Fitting a Minibinder to a Helix of a Rhizobium Response Regulator

An exposed helix that mixes nonpolar and acidic side chains poses a chemical problem. A binder can gain by shielding the nonpolar groups from water, but it pays for any nearby charge that it buries without a partner. The target here, a response regulator from an unclassified Rhizobium (possibly a single domain of it), presents such a helix to an 80-residue minibinder. All structures and binding effects below are computed, not measured.

Target sequence: MGLAVQNAQSDLLDVIVTEDEPIVAWELENTLSLLGCRVAGPFPSVHSAIAALSNCAPKIAVLDVNLQDGEVFPLADRLYENEVPLIFHTANTGADLLASRYAGSQVVLKPSRPDQLREAIALAKSRFSV

Starting binder sequence: NPPKRKISPERKRDLIDELERLRSRVQNGEDPEYFTARRLARYARVIRSLMENVELSEEEEERLRELFDFFRRALEEALQ

Modelled complex:
Amino acid sequence: MGLAVQNAQSDLLDVIVTEDEPIVAWELENTLSLLGCRVAGPFPSVHSAIAALSNCAPKIAVLDVNLQDGEVFPLADRLYENEVPLIFHTANTGADLLASRYAGSQVVLKPSRPDQLREAIALAKSRFSV
Amino acid sequence: NPPKRKISPERKRDLIDELERLRSRVQNGEDPEYFTARRLARYARVIRSLMENVELSEEEEERLRELFDFFRRALEEALQ
């Protein structure tokens, strides 16, 4: 055998994403895909993201706080209860409230750079990855 | 040559419609502090990404080309 095959199966990281601004959603999905993530979404609404949970089991969540149908908290609460690490990607300056409500969560302020998302994903993996 | 990515018609519409709304705000002089050179460059970069990597109709391609030309010029003016 002259050439070793490195992987026999995909190791893509399942990430659920909420974002209602189309331009931001496009760039966010592209950045996460380059980081080896399989993106569920981006979902522009809390309702659509919650509906998607019946068909996927995300390992990490990247969430905007303000969506088309309100704040993300009903979704975030369900993900948090299922021990999914939360990364809030938001323009909102309420980081202390998010940290107190969701222990271990991260906040990445918009606009973000790809290296900030890379670091947030890596930290989330180290805390909750299997 | 690699095939272009297919994305939903709804997502293409949302992206193009948002870019057209942003163009209108810039043309009308709305929120000049918001439309920094960094933001204008982002819009041009997103449009280029769509045109290079996504399967588009002739109409969609023409709309994006017009948007790209607009944001490229707006960026050049912002950098003067």

In the starting model, the target's Trp26 is surrounded by the binder's Arg5, Ile7, Arg11, Leu15, Val46, Leu50 and Val54. The binder's Leu15, Glu18, Leu19 and Val46 between them cover the target's Pro22 and Ile23. Salt bridges join binder Arg11 to target Glu29, and binder Arg42 and Arg45 to target Glu27. Each mutant is made from the best design so far, initially this one.

Carrying L19G, the binder is predicted to be weaker than the starting design. Leu19, in its first helix, rests against the target's Ile23, and the mutant cannot be placed reliably on the target. Glycine removes the nonpolar side chain and tends to destabilize helices, so either effect could be responsible. Leucine stays.

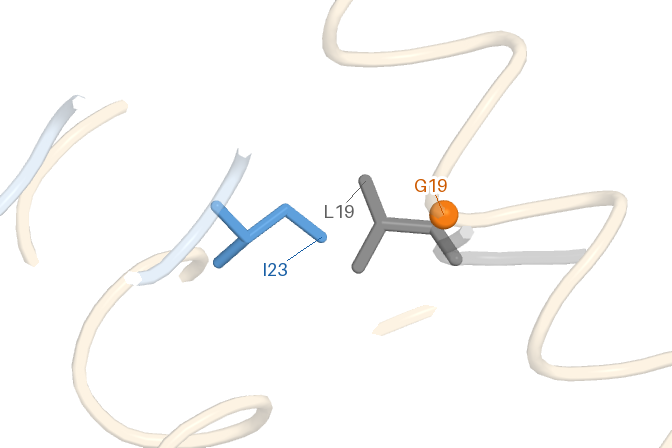
L19G beside the target's Ile23, with the old side chain in gray, the new residue in orange and target residues in blue. Throughout, dashed lines are the polar contacts of just the one model drawn; a bond that most other predictions lack is treated as absent in the text.

D14N leaves the predicted hold on the target as it was. Asp14, also in the binder's first helix, only grazes the target's Pro22, and asparagine does the same. The charge at this peripheral position appears to matter little, and the mutation is not kept.

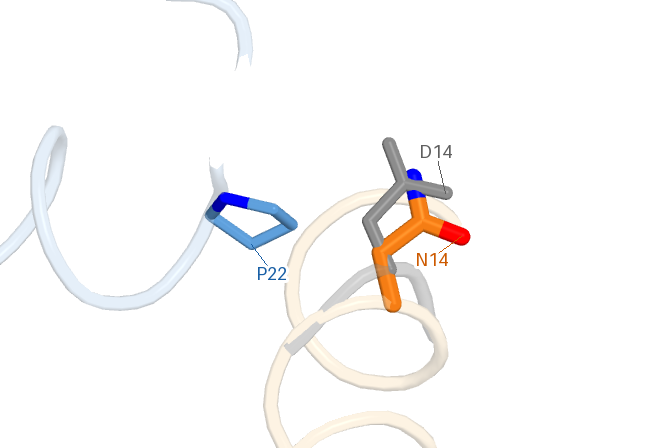
D14N and the target's Pro22.

Next to the starting design, the R11W mutant is predicted to bind worse. Arg11, in the binder's first helix, lies against the target's Trp26 and pairs with its Glu29. Tryptophan cannot form that salt bridge, and its bulky double ring may be hard to accommodate, but the modelled complex is too uncertain to show what it does.

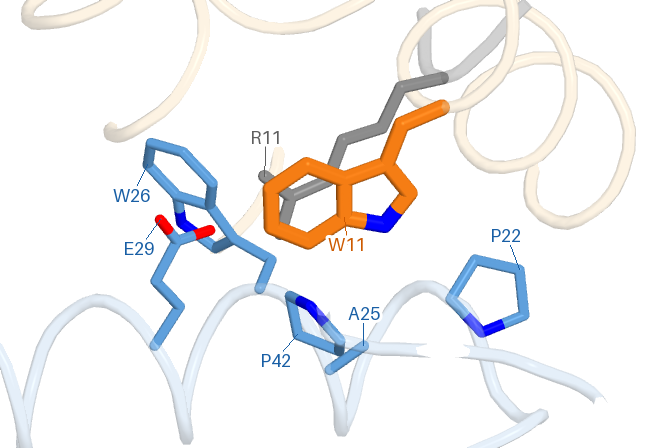
R11W among the target's Pro22, Ala25, Trp26, Glu29 and Pro42.

The binder carrying R5F underperforms the starting design in predicted binding. Arg5, in the binder's N-terminal loop, touches the target's Trp26, while phenylalanine also reaches its Asn30, Ser33 and Leu34. However, binder Arg11 loses contact with target Trp26, and binder Leu15 with target Ile23. The loop's wider reach seems to come at the expense of the first helix.

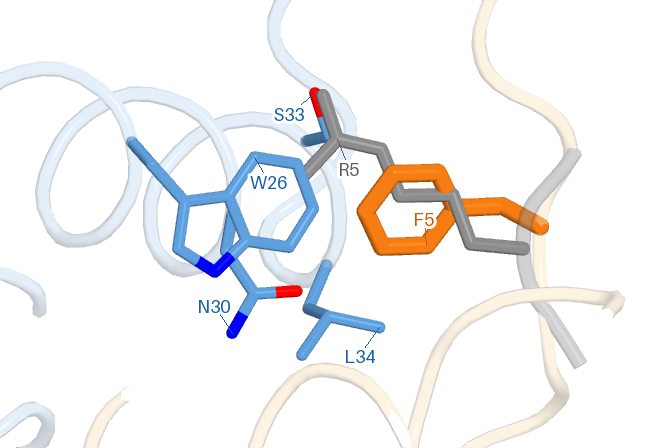
R5F with the target's Trp26, Asn30, Ser33 and Leu34, the old binder superimposed on the new pose.

With L15T, the binder is expected to be weaker than the starting design. From the first helix, Leu15 spans the target's Pro22, Ile23 and Trp26. Threonine keeps only Trp26, to which it adds a hydrogen bond. That bond apparently does not repay the nonpolar contact lost with the shorter side chain.

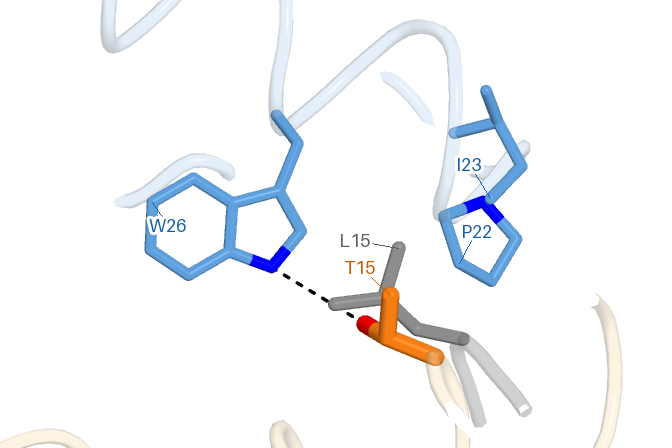
L15T facing the target's Pro22, Ile23 and Trp26.

R11F makes the predicted hold far tighter than that of the starting design. The salt bridge to the target's Glu29 disappears, but phenylalanine keeps contact with its Trp26 and adds Ala25 and Pro42. Elsewhere, the binder's Arg5, Leu22 and Ser49 now meet the target's Ser33, Ile23 and Trp26, respectively. Since tryptophan fared worse here, the likely explanation is that a single, wholly nonpolar ring fits this patch especially well. This mutant becomes the best design so far.

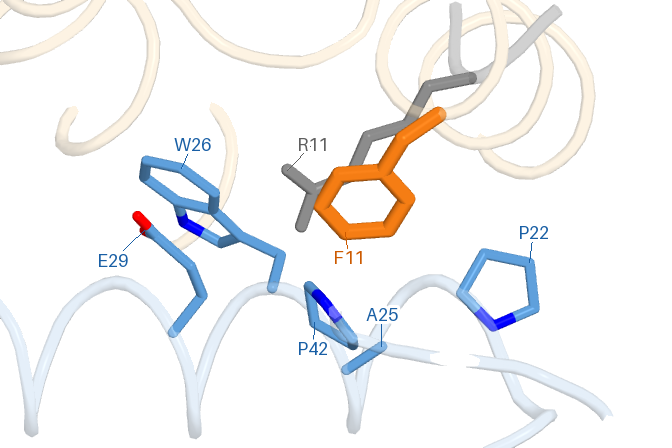
R11F among the target's Pro22, Ala25, Trp26, Glu29 and Pro42.

Compared with the R11F design, a mutant adding V46I binds worse in the model. Val46, in the binder's second helix, contacts the target's Ile23, Trp26 and Glu27, and isoleucine retains only Ile23 and Trp26. That tryptophan also loses its contact with binder Ile7 and a hydrogen bond with binder Ser49. Even one extra carbon seems to disturb the surrounding fit.

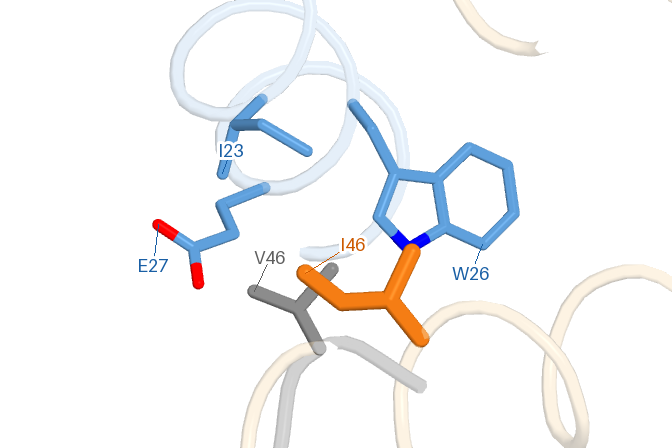
V46I against the target's Ile23, Trp26 and Glu27.

The binder carrying V46H falls far short of the best design so far in predicted binding. No dependable arrangement of the complex emerges. Histidine is larger and more polar than valine, and probably suits the space beside the target's Ile23 and Trp26 poorly.

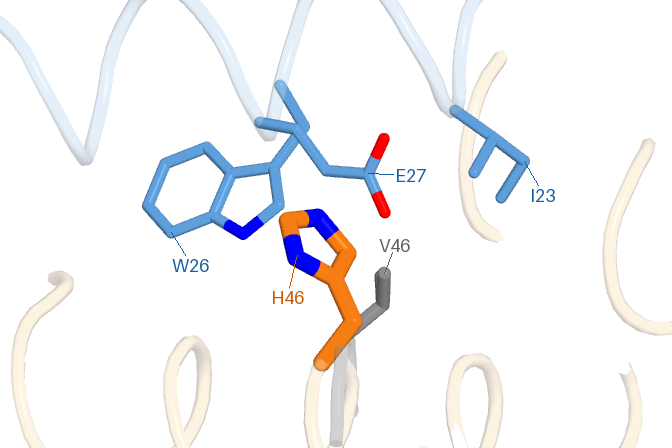
V46H with the target's Ile23, Trp26 and Glu27, the mutant superimposed on the earlier design's pose.

Carrying L15Y, the binder is predicted to be far weaker than the best design so far. It sits differently on the target: tyrosine still touches the target's Pro22 but trades Ile23 and Trp26 for Pro44 and Gln68, with a backbone hydrogen bond to the latter. The ring may not fit where leucine did, and the new contacts apparently offer little compensation.

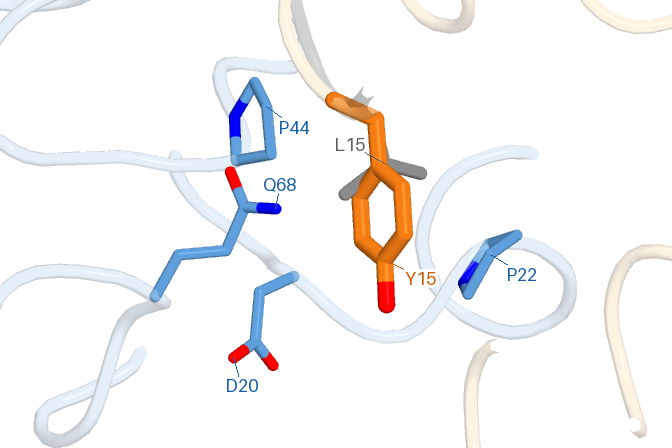
L15Y with the target's Asp20, Pro22, Pro44 and Gln68, the old binder superimposed on the new pose.

S49K leaves the computed hold about level with that of the best design so far. Ser49, in the binder's second helix, touches the target's Trp26 and hydrogen-bonds to it, whereas lysine merely brushes Trp26 and Asn30. Binder Ile7 also parts from the tryptophan. The contacts do not explain why these losses cost so little. The mutation is not carried forward.

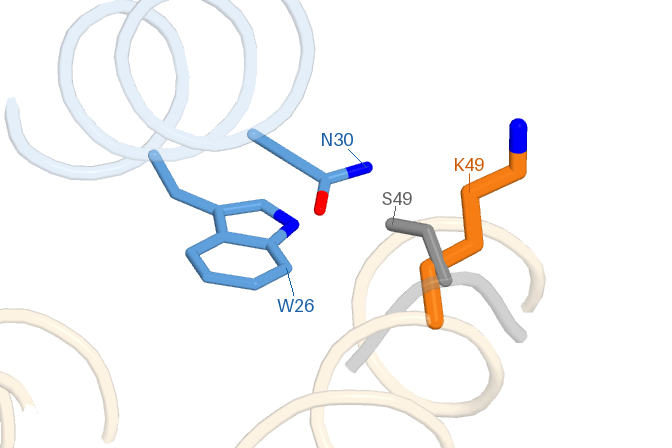
S49K near the target's Trp26 and Asn30.

Next to the best design so far, the L50Q mutant is expected to bind far worse. Leu50, in the binder's second helix, lies against the target's Trp26, and with glutamine the binder's position becomes uncertain. A polar amide is presumably a poor substitute for hydrocarbon on this side of the ring.

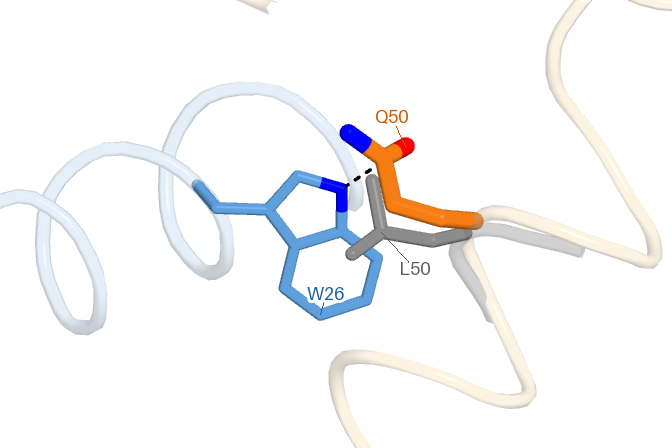
L50Q beside the target's Trp26.

The binder carrying S49Q outperforms the best design so far in predicted binding. Like serine, glutamine touches the target's Trp26 and hydrogen-bonds to it, while binder Ile7 loses contact with that residue and binder Val46 with target Glu27. The contacts alone do not account for the gain, though the longer side chain may bring an acceptor to the indole NH with better geometry. R11F/S49Q becomes the best design so far.

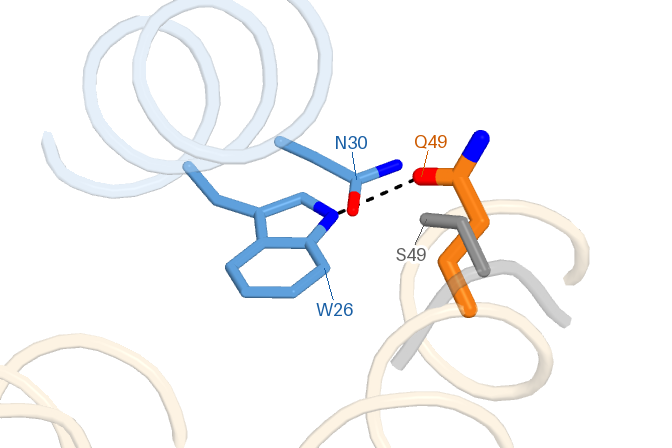
S49Q near the target's Trp26 and Asn30.

With Q49D, the binder is predicted to be weaker than R11F/S49Q. Aspartate still touches the target's Trp26 but forms no hydrogen bond to it. Packing also shifts around the target's Ile23, which loses the binder's Leu22 and Val46 and gains its Glu18 and Tyr43. The missing bond may contribute, as may a new negative charge facing an already acidic helix.

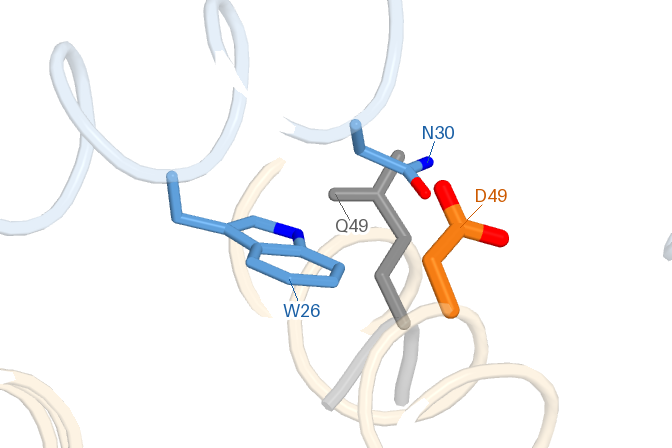
Q49D near the target's Trp26 and Asn30.

V46L leaves the modelled hold far looser than that of the best design so far. Leucine meets the target's Ile23 and Trp26 just as valine does, but among other shifts, binder Phe11 loses target Pro42, and binder Arg5 gives up its packing and hydrogen bond with target Ser33. As with isoleucine and histidine, added bulk at position 46 probably keeps the binder from seating as before.

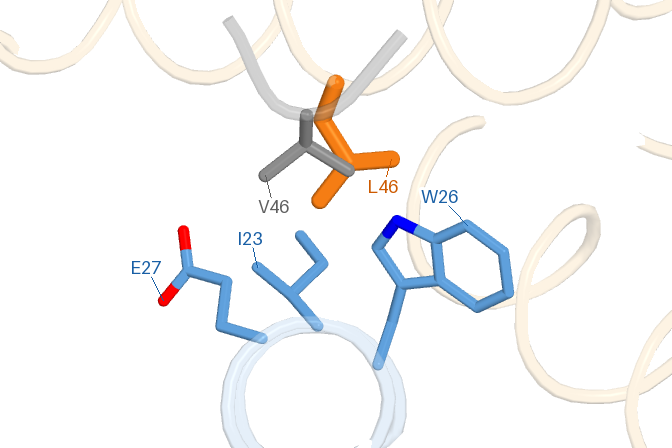
V46L against the target's Ile23, Trp26 and Glu27.

Compared with the best design so far, the Q49M mutant is computed to bind far worse. The model finds no trustworthy placement for it. Methionine resembles glutamine in length but lacks the amide that can hydrogen-bond to the target's Trp26. That can be only part of the explanation, since lysine gave up serine's bond here with little effect. A polar end to the side chain may also matter.

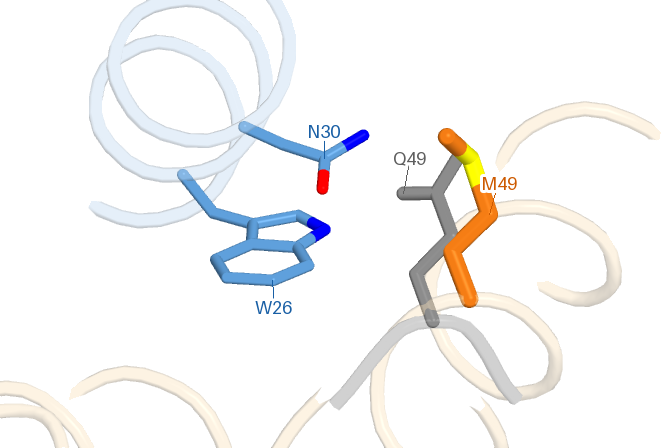
Q49M near the target's Trp26 and Asn30.

The binder carrying L50R greatly underperforms the best design so far in predicted binding. Arginine stays against the target's Trp26 and adds a salt bridge to its Glu29, but the tryptophan loses its hydrogen bond with binder Gln49 and its contact with binder Val54. Together with L50Q, this suggests that position 50 needs a nonpolar side chain, and that an ion pair does not make up for disrupted packing.

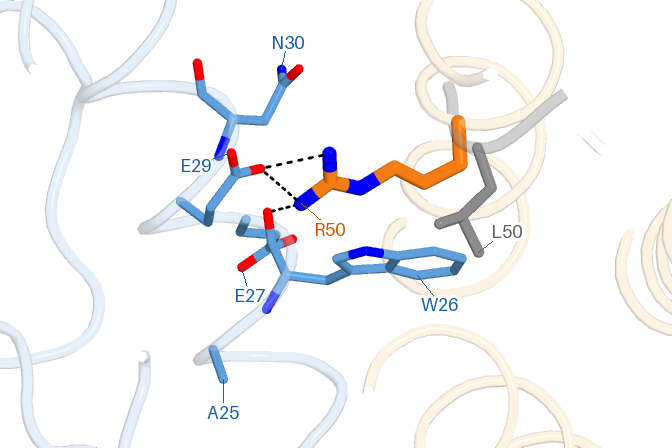
L50R with the target's Ala25, Trp26, Glu27, Glu29 and Asn30.

Carrying L15M, the binder is expected to be far weaker than the best design so far. Methionine reaches the same target residues as leucine: Pro22, Ile23 and Trp26. Some packing is gained elsewhere, while binder Arg5 loses its hydrogen bonds to the target's Asn30 and Ser33. These changes do not clearly explain so large a drop, although flexible methionine may brace the interface less well than branched leucine.

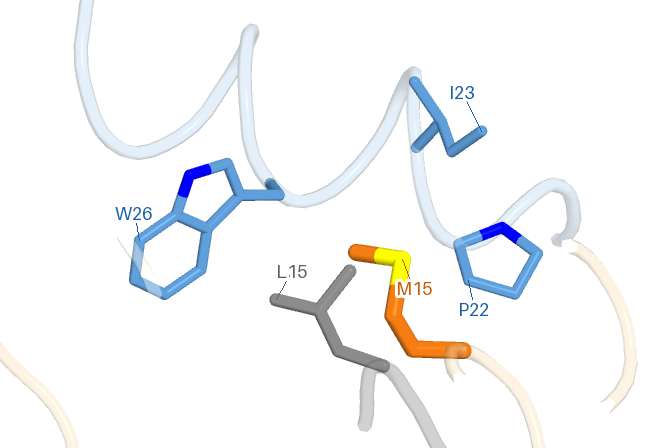
L15M facing the target's Pro22, Ile23 and Trp26.

L15F makes the predicted hold far looser than that of the best design so far. Phenylalanine keeps the target's Pro22 and Trp26 but misses its Ile23, which the binder's Glu18 and Tyr43 now touch. Binder Phe11 shifts from target Pro42 to Pro22, and binder Arg5 loses its hydrogen bond to target Asn30. Taken with threonine, tyrosine and methionine, this suggests that position 15 depends on leucine's shape as well as its hydrophobicity.

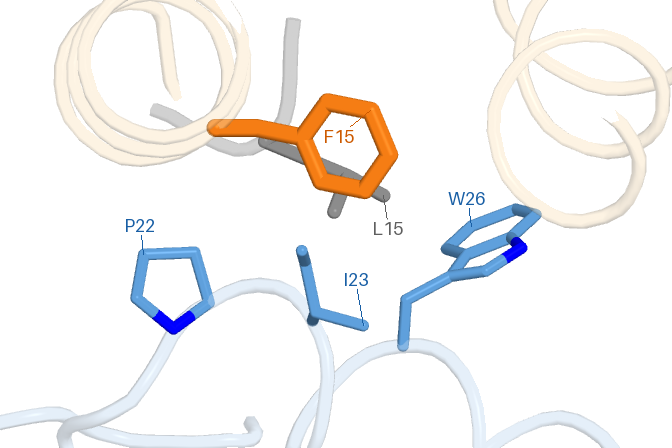
L15F facing the target's Pro22, Ile23 and Trp26.

The best design overall is R11F/S49Q, which is predicted to bind far better than the starting design and has a confidently modelled interface.

Final binder sequence: NPPKRKISPEFKRDLIDELERLRSRVQNGEDPEYFTARRLARYARVIRQLMENVELSEEEEERLRELFDFFRRALEEALQ

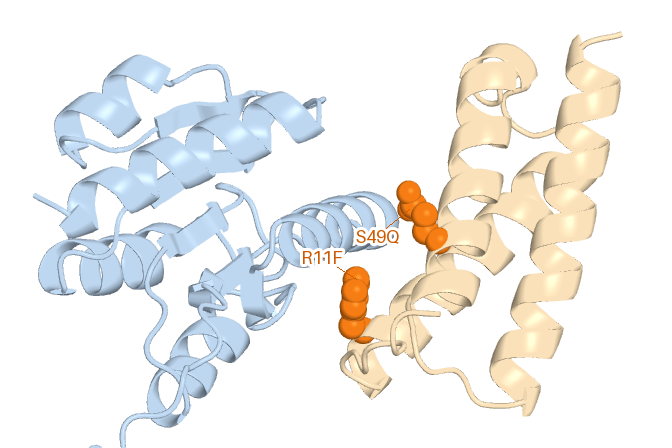
The whole final complex, with the target in pale blue, the binder in pale orange and the R11F/S49Q side chains as orange spheres.

The predictions favor a binder that closely encloses the target's Trp26 and covers its Pro22 and Ile23. On the binder's first helix, this means phenylalanine at position 11 to reach the target's Ala25 and Pro42, leucine at 15 to span the nonpolar patch, and leucine at 19 against the target's Ile23. On the second helix, they favor compact valine at 46, nonpolar leucine at 50, and glutamine at 49 as a hydrogen-bond partner for the indole. Polar contacts complete the modelled interface, with binder Arg5 engaging the target's Glu29, Asn30 and Ser33, and binder Arg42 pairing with its Glu27.

The same predictions argue against phenylalanine at binder position 5, tryptophan at 11, a shorter, more flexible or aromatic side chain at 15, glycine at 19, extra bulk at 46, aspartate or methionine at 49, and polar or charged groups at 50. At this site they favor a close fit across the whole nonpolar patch over a new hydrogen bond or salt bridge gained at its expense.